The target is a bacterial methylmalonyl-CoA epimerase.

Target sequence: MAAPEPHPKPQSAGAPAALRGVVQGLHHVAIAVRSLADAQEFYAGALGLDMGEPEYVAEQAVNVVVAQVGGTRIEFVEPVDGESPVAHFLEKRGPGLHHLAWKVQSVEEALQQLAARNVRLIDTTPRPGSHNTTIAFVHPSATGGVLMELVQDPD

Starting binder: DDDFEDEVDDFMWAAFAYLMHMRQAKGRSEEERRRLRRLRELFRRLIRALRDGDDEGAREILEELQDEFWAFMQSAR

In silico complex, binder last:
């Protein structure tokens, strides 16, 4: 005898299936800051996070510091000058959360289900990421103002 | 106009996030590094044009930047 699938309960007609089991956890968080020194004073000094050494990323005109917190990576990003996308972000939106990334089992499946719910997507198809990941971005208008990334680690 | 400014803001937000994810790709060829430097220069030119109120220039730069960006993303590992 087959076990019953989660059966729809009385609800509005034709309610779509949940995205259950697609999101596996938080992959990383990126925070835009005006000063890495001030960020390190709070996050390392007050919160006790284990923060790495600053890295200059010339191609993006930023300095980056990474903290590992449990299974999640937090990236702090400071612009080197006023002529970078991060500087533009800071000018328009101020310092704070830049984006966060959800670990998903399948970016392709997640995108299909989000599209079926009319979620506005930046990427309608999976894209290659570094370290053999697959990624896609969800438009912040769909998330209440947070740029969200979907990340699928390699098998 | 407001639509153009929103388009620029949205693109720059997502593009930076995508490129930061890609910053650690090992085995990056000299061609890929050259294209990343080109993208950075286009971002700089776009920001300068916006700051200067050069709307026509900004639109032309954004078009070129988007073409280069998506071509890079399609070819990146």
């Amino acid at each position: 005898m087959a076990a019953p699938e989660p059966h729809p309960k009385p609800q509005s007609a034709g309610a779509p299936a949940a995205l259950r089991g697609v999101v596996q956890g938080l992959h990383h968080v990126a925070i835009a800051v005006r000063s890495l020194a001030d960020a390190q004073e709070f996050y390392a000094g007050a919160l006790g996070l284990d923060m790495g050494e600053p890295e200059y990323v010339a191609e993006q005109a930023v300095n980056v510091v990474v903290a590992q917190v449990g299974g999640t990576r937090i990236e702090f990003v400071e612009p080197v000058d006023g002529e970078s996308p991060v500087a533009h972000f800071l000018e328009k939106r101020g310092p704070g959360l830049h984006h966060l990334a959800w670990k998903v089992q399948s970016v392709e499946e997640a995108l299909q289900q989000l599209a079926a719910r009319n979620v506005r997507l930046i990427d309608t198809t999976p894209r290659p990421g570094s370290h053999n990941t697959t990624i896609a971005f969800v438009h912040p208008s769909a998330t209440g103002g947070v740029l969200m990334e979907l990340v699928q680690d390699p098998d | 106009d407001d639509d153009f400014e929103d388009e620029v803001d949205d693109f720059m937000w997502a593009a930076f996030a995508y490129l930061m994810h890609m910053r650690q790709a090992k085995g990056r060829s000299e061609e890929e590094r050259r294209r990343l430097r080109r993208l950075r220069e286009l971002f700089r030119r776009l920001i300068r044009a916006l700051r200067d109120g050069d709307d026509e220039g900004a639109r032309e730069i954004l078009e070129e930047l988007q073409d280069e960006f998506w071509a890079f993303m399609q070819s990146a590992r």

All structures and binding outcomes here are computed rather than measured.

## Design 1

Q: What follows from M73->V in the binder's third helix?

A: It ranks about the same as the start, which remains the working design. Methionine only grazes target R127 and P128, and valine still brushes P128, so there seems little to lose.

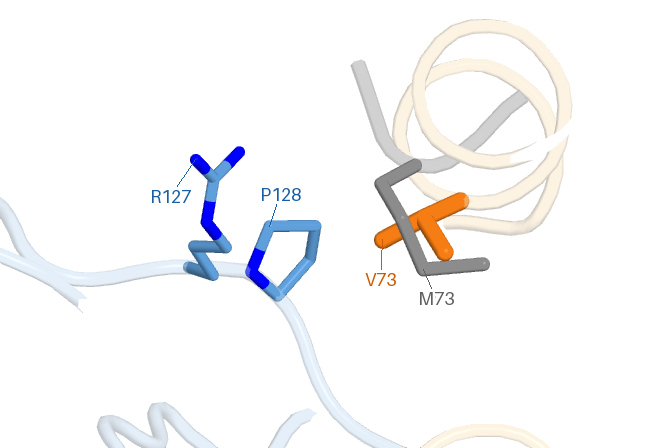
M73->V near target R127 and P128, with the old side chain gray, the new one orange and target residues blue. Dashes in these pictures mark polar contacts in a single prediction; a bond that most other predictions lack is treated as absent in the text.

## Design 2

Q: How does R51->Y in the second helix fare?

A: It is a poorer predicted binder and is dropped. Arginine forms a salt bridge with target E83 and a hydrogen bond to the G82 backbone. Tyrosine finds no lasting contact, suggesting that this acidic loop suits a flexible, positive partner.

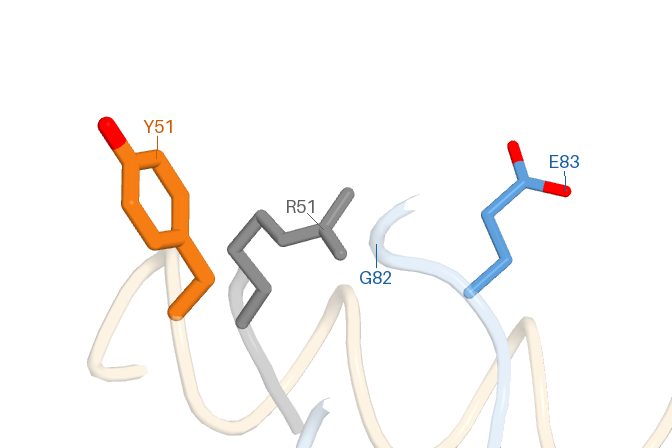
R51->Y with target G82 and E83.

## Design 3

Q: What does R44->L, also in the second helix, do?

A: It ranks far worse, so R44 stays. Both side chains lie against target E83, though leucine cannot complement its charge. Elsewhere, binder R23 loses its salt bridge to target E75. The local contacts do not explain so large a drop.

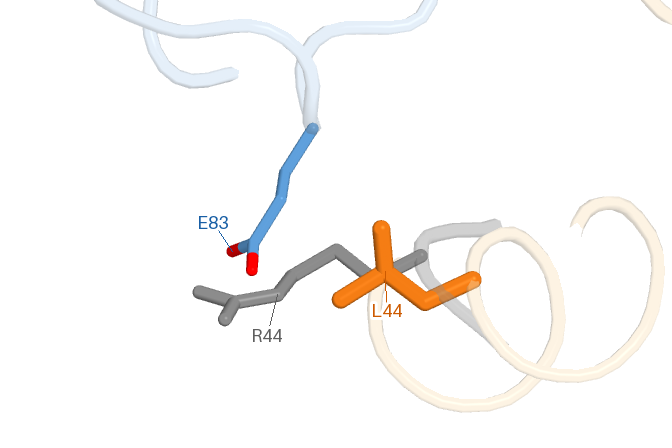
R44->L with target E83.

## Design 4

Q: Does A76->V, in the binder's tail, matter?

A: Predicted binding is about the same, and alanine is retained. It barely reaches target P128, and valine makes no stable contact, as fits a peripheral position.

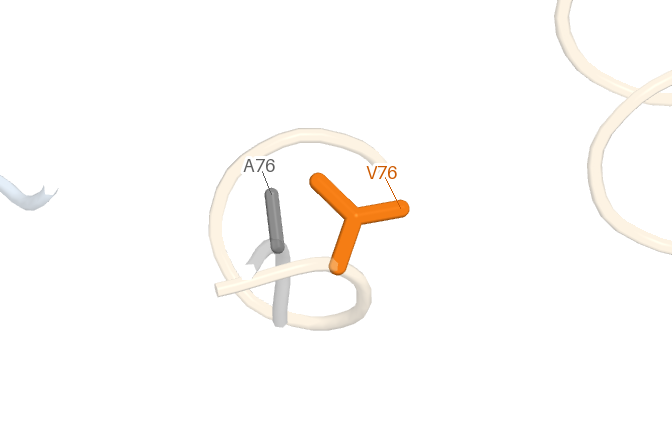
A76->V, with no target residue close enough to draw.

## Design 5

Q: What comes of W13->R/F43->Q, in the first and second helices?

A: This is a better predicted binder and becomes the working design. Arginine keeps tryptophan's contacts with target F89, R93, H98 and P140, gives up L147, and hydrogen bonds to the backbone of G145 instead of H98. It sits close to the like charge of R93, but binder D9 now pairs with R93, perhaps easing the repulsion.

At position 43, phenylalanine's contact with target P85 gives way to a hydrogen bond from glutamine to target Q60. Neither substitution can be credited separately.

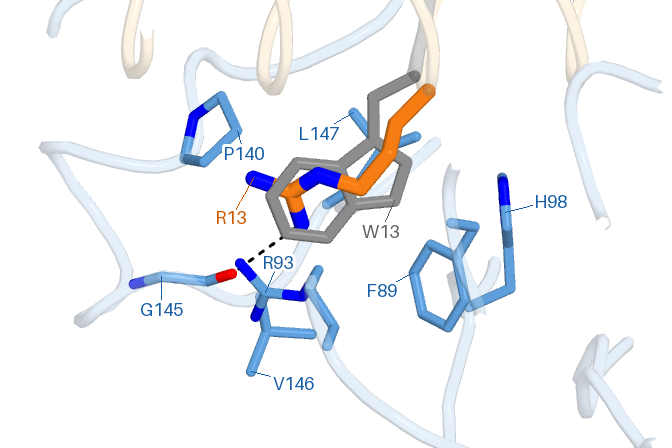
W13->R with target F89, R93, H98, P140, G145 and L147.

## Design 6

Q: How does L19->K/R40->M, across the same two helices, compare?

A: It is predicted to bind more weakly than the working design and is set aside. Lysine rests against target Q60 as leucine does. Methionine touches target E59 and Q60 but cannot make arginine's hydrogen bond to the A58 backbone. Binder Q43 also loses its bond to Q60. These polar losses may matter, though either substitution could be responsible.

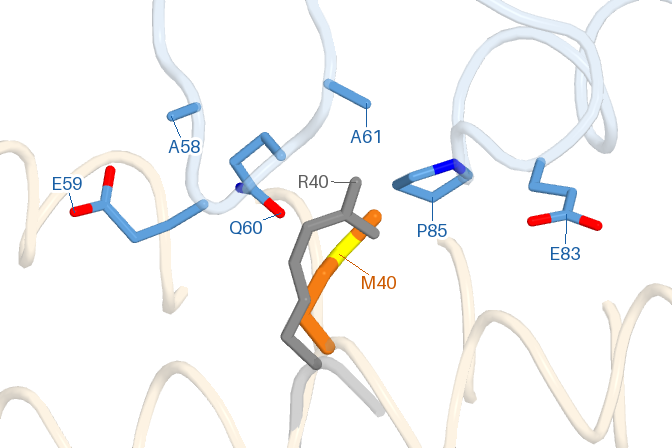
R40->M with target A58, E59 and Q60.

## Design 7

Q: What happens with D9->R/R28->L, in the first helix and the following loop?

A: The pair ranks far worse and is discarded. Position 28 has no steady target contact with either residue. At position 9, a salt bridge to target R93 is replaced by arginine lying against arginine, and binder R13 loses its contact with R93. Crowded positive charge is the likely cause, although R28->L is not tested alone.

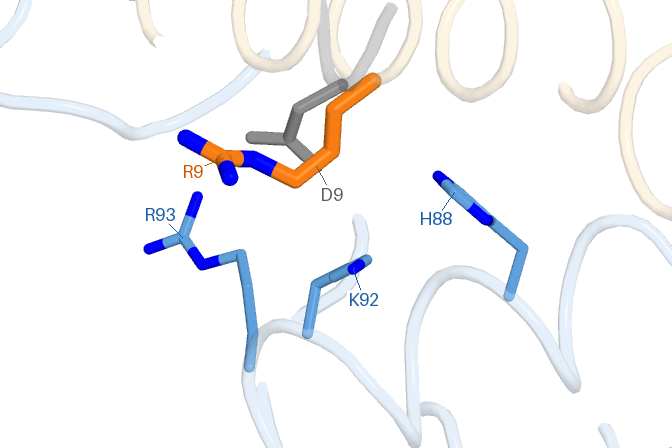
D9->R with target H88, K92 and R93.

## Design 8

Q: Where does F16->Y/I47->N, in the first and second helices, rank?

A: It ranks worse, and neither substitution is kept. F16 nestles among target Q60, V62, V77, P85, V86 and H98. Tyrosine loses V62 and V77, perhaps because its hydroxyl suits this largely nonpolar pocket poorly. Asparagine at 47 touches target H88 in place of E83 and P85. Either change could contribute.

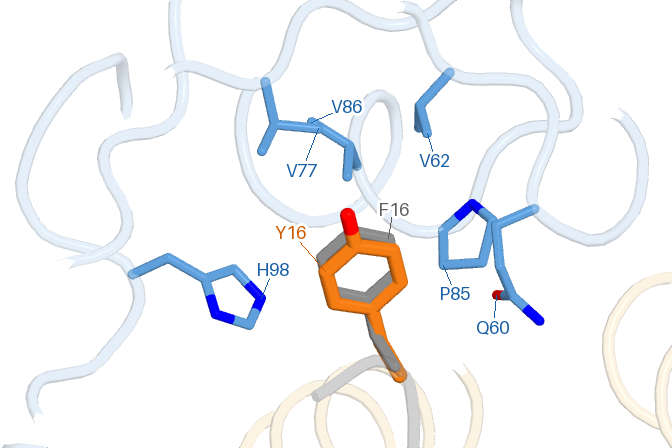
F16->Y with target Q60, V62, V77, P85, V86 and H98.

## Design 9

Q: What is the effect of S75->A in the third helix?

A: The ranking is essentially unchanged, and serine stays. Neither residue engages the target consistently, so the hydroxyl appears dispensable.

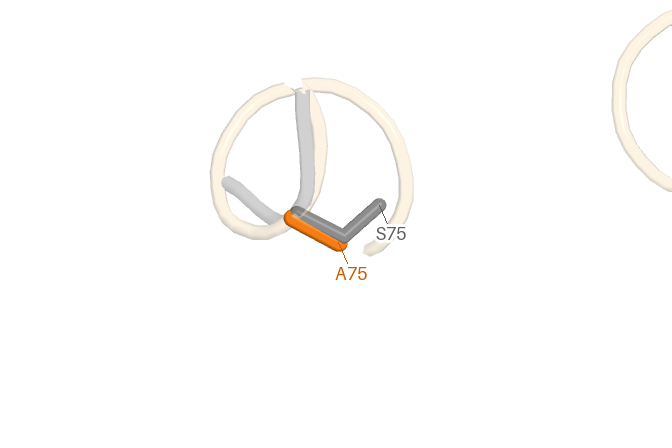
S75->A, with no target residue near enough to show.

## Design 10

Q: How does L19->M in the first helix perform?

A: It is a comparable predicted binder, and the working design keeps leucine. Both residues lean against target Q60, a contact that similarly sized nonpolar side chains seem equally able to supply.

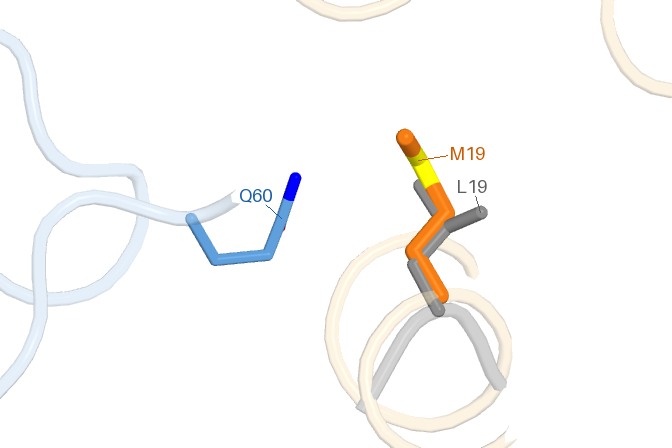
L19->M with target Q60.

## Design 11

Q: What does R13->L do in the first helix?

A: It is predicted to bind more weakly, so arginine remains. Leucine touches target F89, H98 and L147 but loses R93, P140 and the hydrogen bond to the G145 backbone. Binder D9's salt bridge to R93 also disappears. The site seems to reward length and a hydrogen bond donor, despite the nearby positive charge.

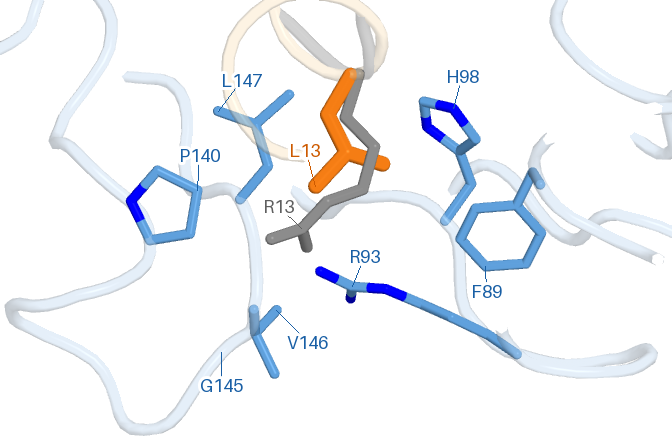
R13->L with target F89, R93, H98, P140, G145 and L147.

## Design 12

Q: What about A76->G in the tail?

A: It ranks about level with the working design and is not adopted. Neither residue holds a target contact. With valine also neutral earlier, size seems to matter little here.

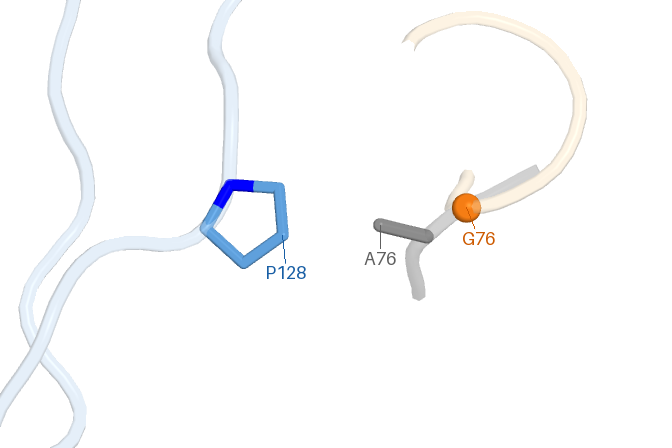
A76->G with target P128.

## Design 13

Q: How does I47->Q in the second helix turn out?

A: It is a poorer predicted binder, and isoleucine stays. Glutamine hydrogen bonds to the target's G82 backbone but gives up isoleucine's packing against E83 and P85, while binder Q43 loses its bond to target Q60. Together with the asparagine in design 8, this suggests a preference for nonpolar contact here.

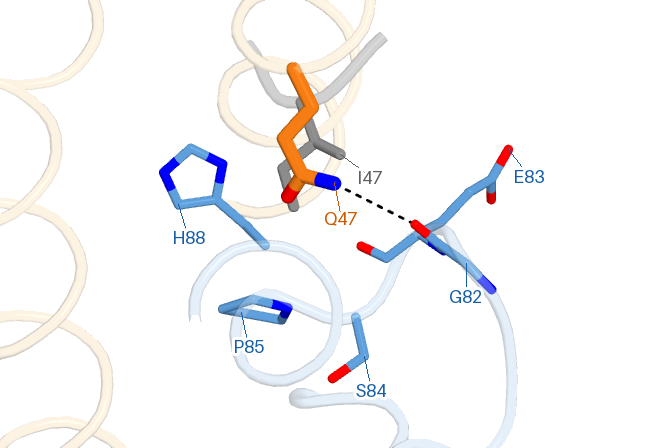
I47->Q with target G82, E83 and P85.

## Design 14

Q: What results from Y18->P in the first helix?

A: It ranks far worse and is not kept. Tyrosine lies against target R127, I135 and F137, whereas with proline the binder cannot be placed reliably, so new contacts are unknown. Proline removes the aromatic ring and a backbone hydrogen bond donor, probably disturbing the main binding helix.

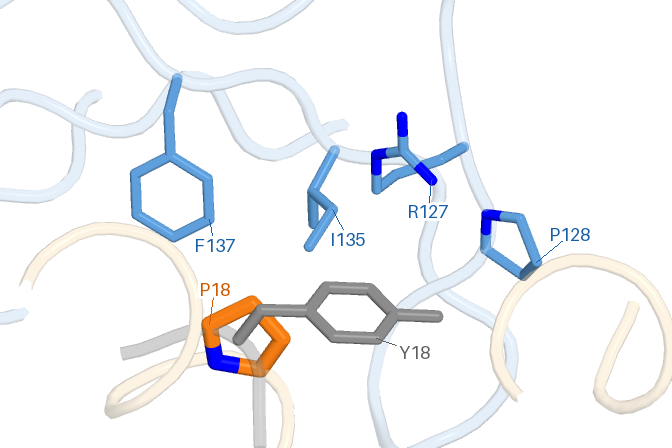
Y18->P with target R127, I135 and F137.

## Design 15

Q: How does M12->Q/Q43->G, in the first and second helices, compare?

A: Predicted binding is weaker, and both are dropped. Methionine sits against target P85, while glutamine only skims H88. Glycine removes the hydrogen bond to target Q60 and may loosen its helix. Binder F16 also loses contact with P85. The two effects cannot be separated.

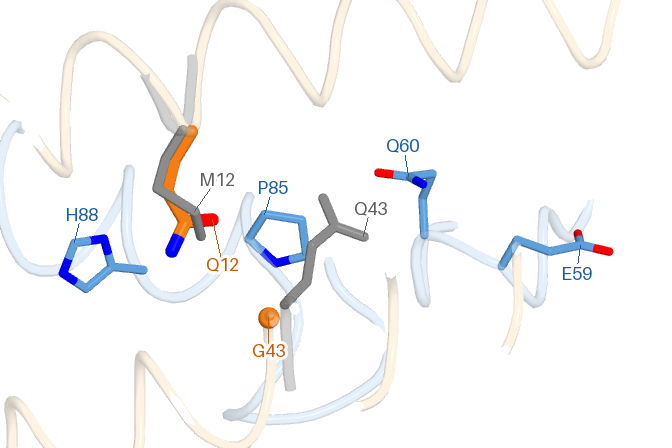
M12->Q/Q43->G with target Q60, P85 and H88.

## Design 16

Q: What does M22->Y, at the end of the first helix, bring?

A: It is predicted to bind more tightly and becomes the working design. Methionine has no steady contact in the previous working design. Tyrosine rests against target P128 and hydrogen bonds to its backbone. Aromatic rings pack well against proline, so this added anchor plausibly explains the gain. Binder R40 and R51 also gain hydrogen bonds to the backbone of target E83 and G82, respectively.

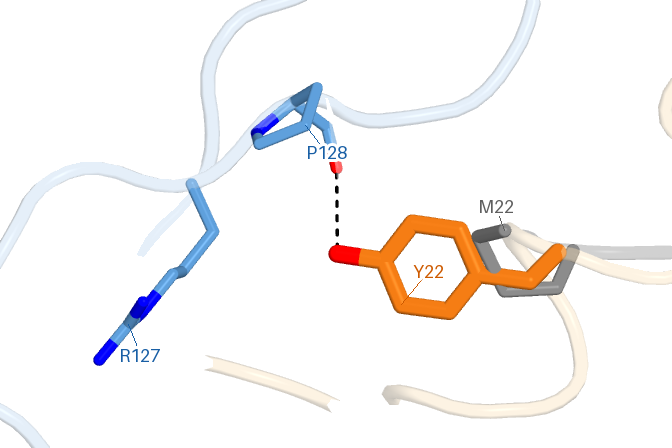
M22->Y with target R127 and P128.

## Design 17

Q: How does D10->L/R13->M in the first helix fare?

A: It ranks worse and is not carried forward. Position 10 shifts from target H139 to P140. Methionine at 13 keeps target F89, R93 and H98 and reaches L147, but loses P140 and the G145 hydrogen bond. Binder D9 again loses its salt bridge to R93. This echoes R13->L, though D10->L may contribute.

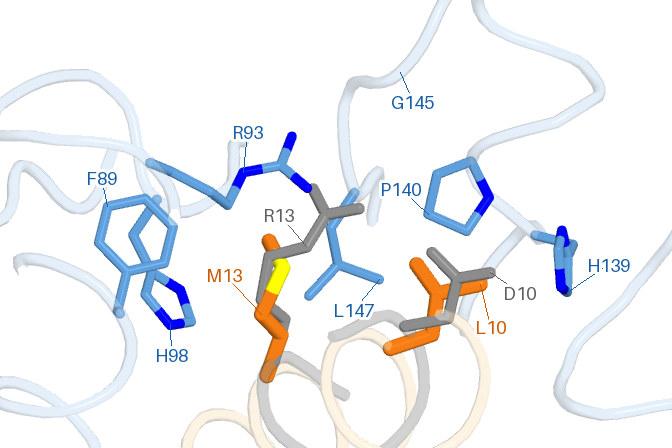
D10->L/R13->M with target F89, R93, H98, H139, P140 and G145.

## What the target favors

Design 16, carrying W13->R/M22->Y/F43->Q, is the best overall and a better predicted binder than the start.

Final binder: DDDFEDEVDDFMRAAFAYLMHYRQAKGRSEEERRRLRRLRELQRRLIRALRDGDDEGAREILEELQDEFWAFMQSAR

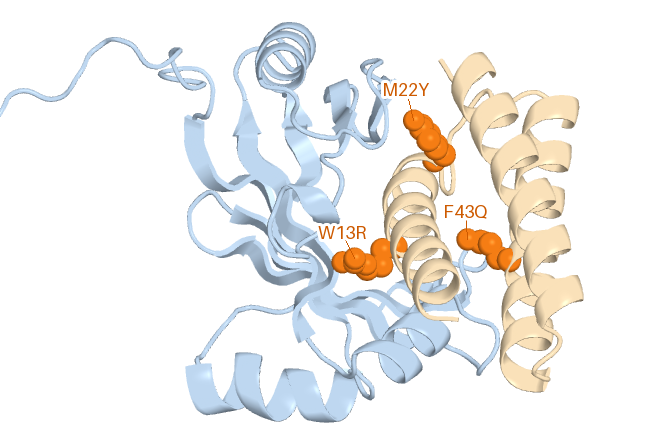
The final complex, with the target pale blue, the binder pale orange and side chains that differ from the start as orange spheres.

The binder's first helix carries most of the modelled interface. The predictions favor a long hydrogen bond donor at 13, with acidic D9 nearby to pair with target R93, and tyrosine at 22 against target P128. They support keeping F16 in its nonpolar pocket and M12 beside target P85, though both are changed only in pairs, and Y18 against target I135 and F137.

On the second helix, they favor R44 and R51 near the target's G82–E83 loop, nonpolar I47 and, less certainly, polar R40 and Q43. Positions 73, 75 and 76 tolerate the changes tried, and 19 accepts methionine. The predictions disfavor proline at 18, a purely nonpolar residue at 13, amides at 47, removal of the charge at 44 or 51, and probably positive charge at 9.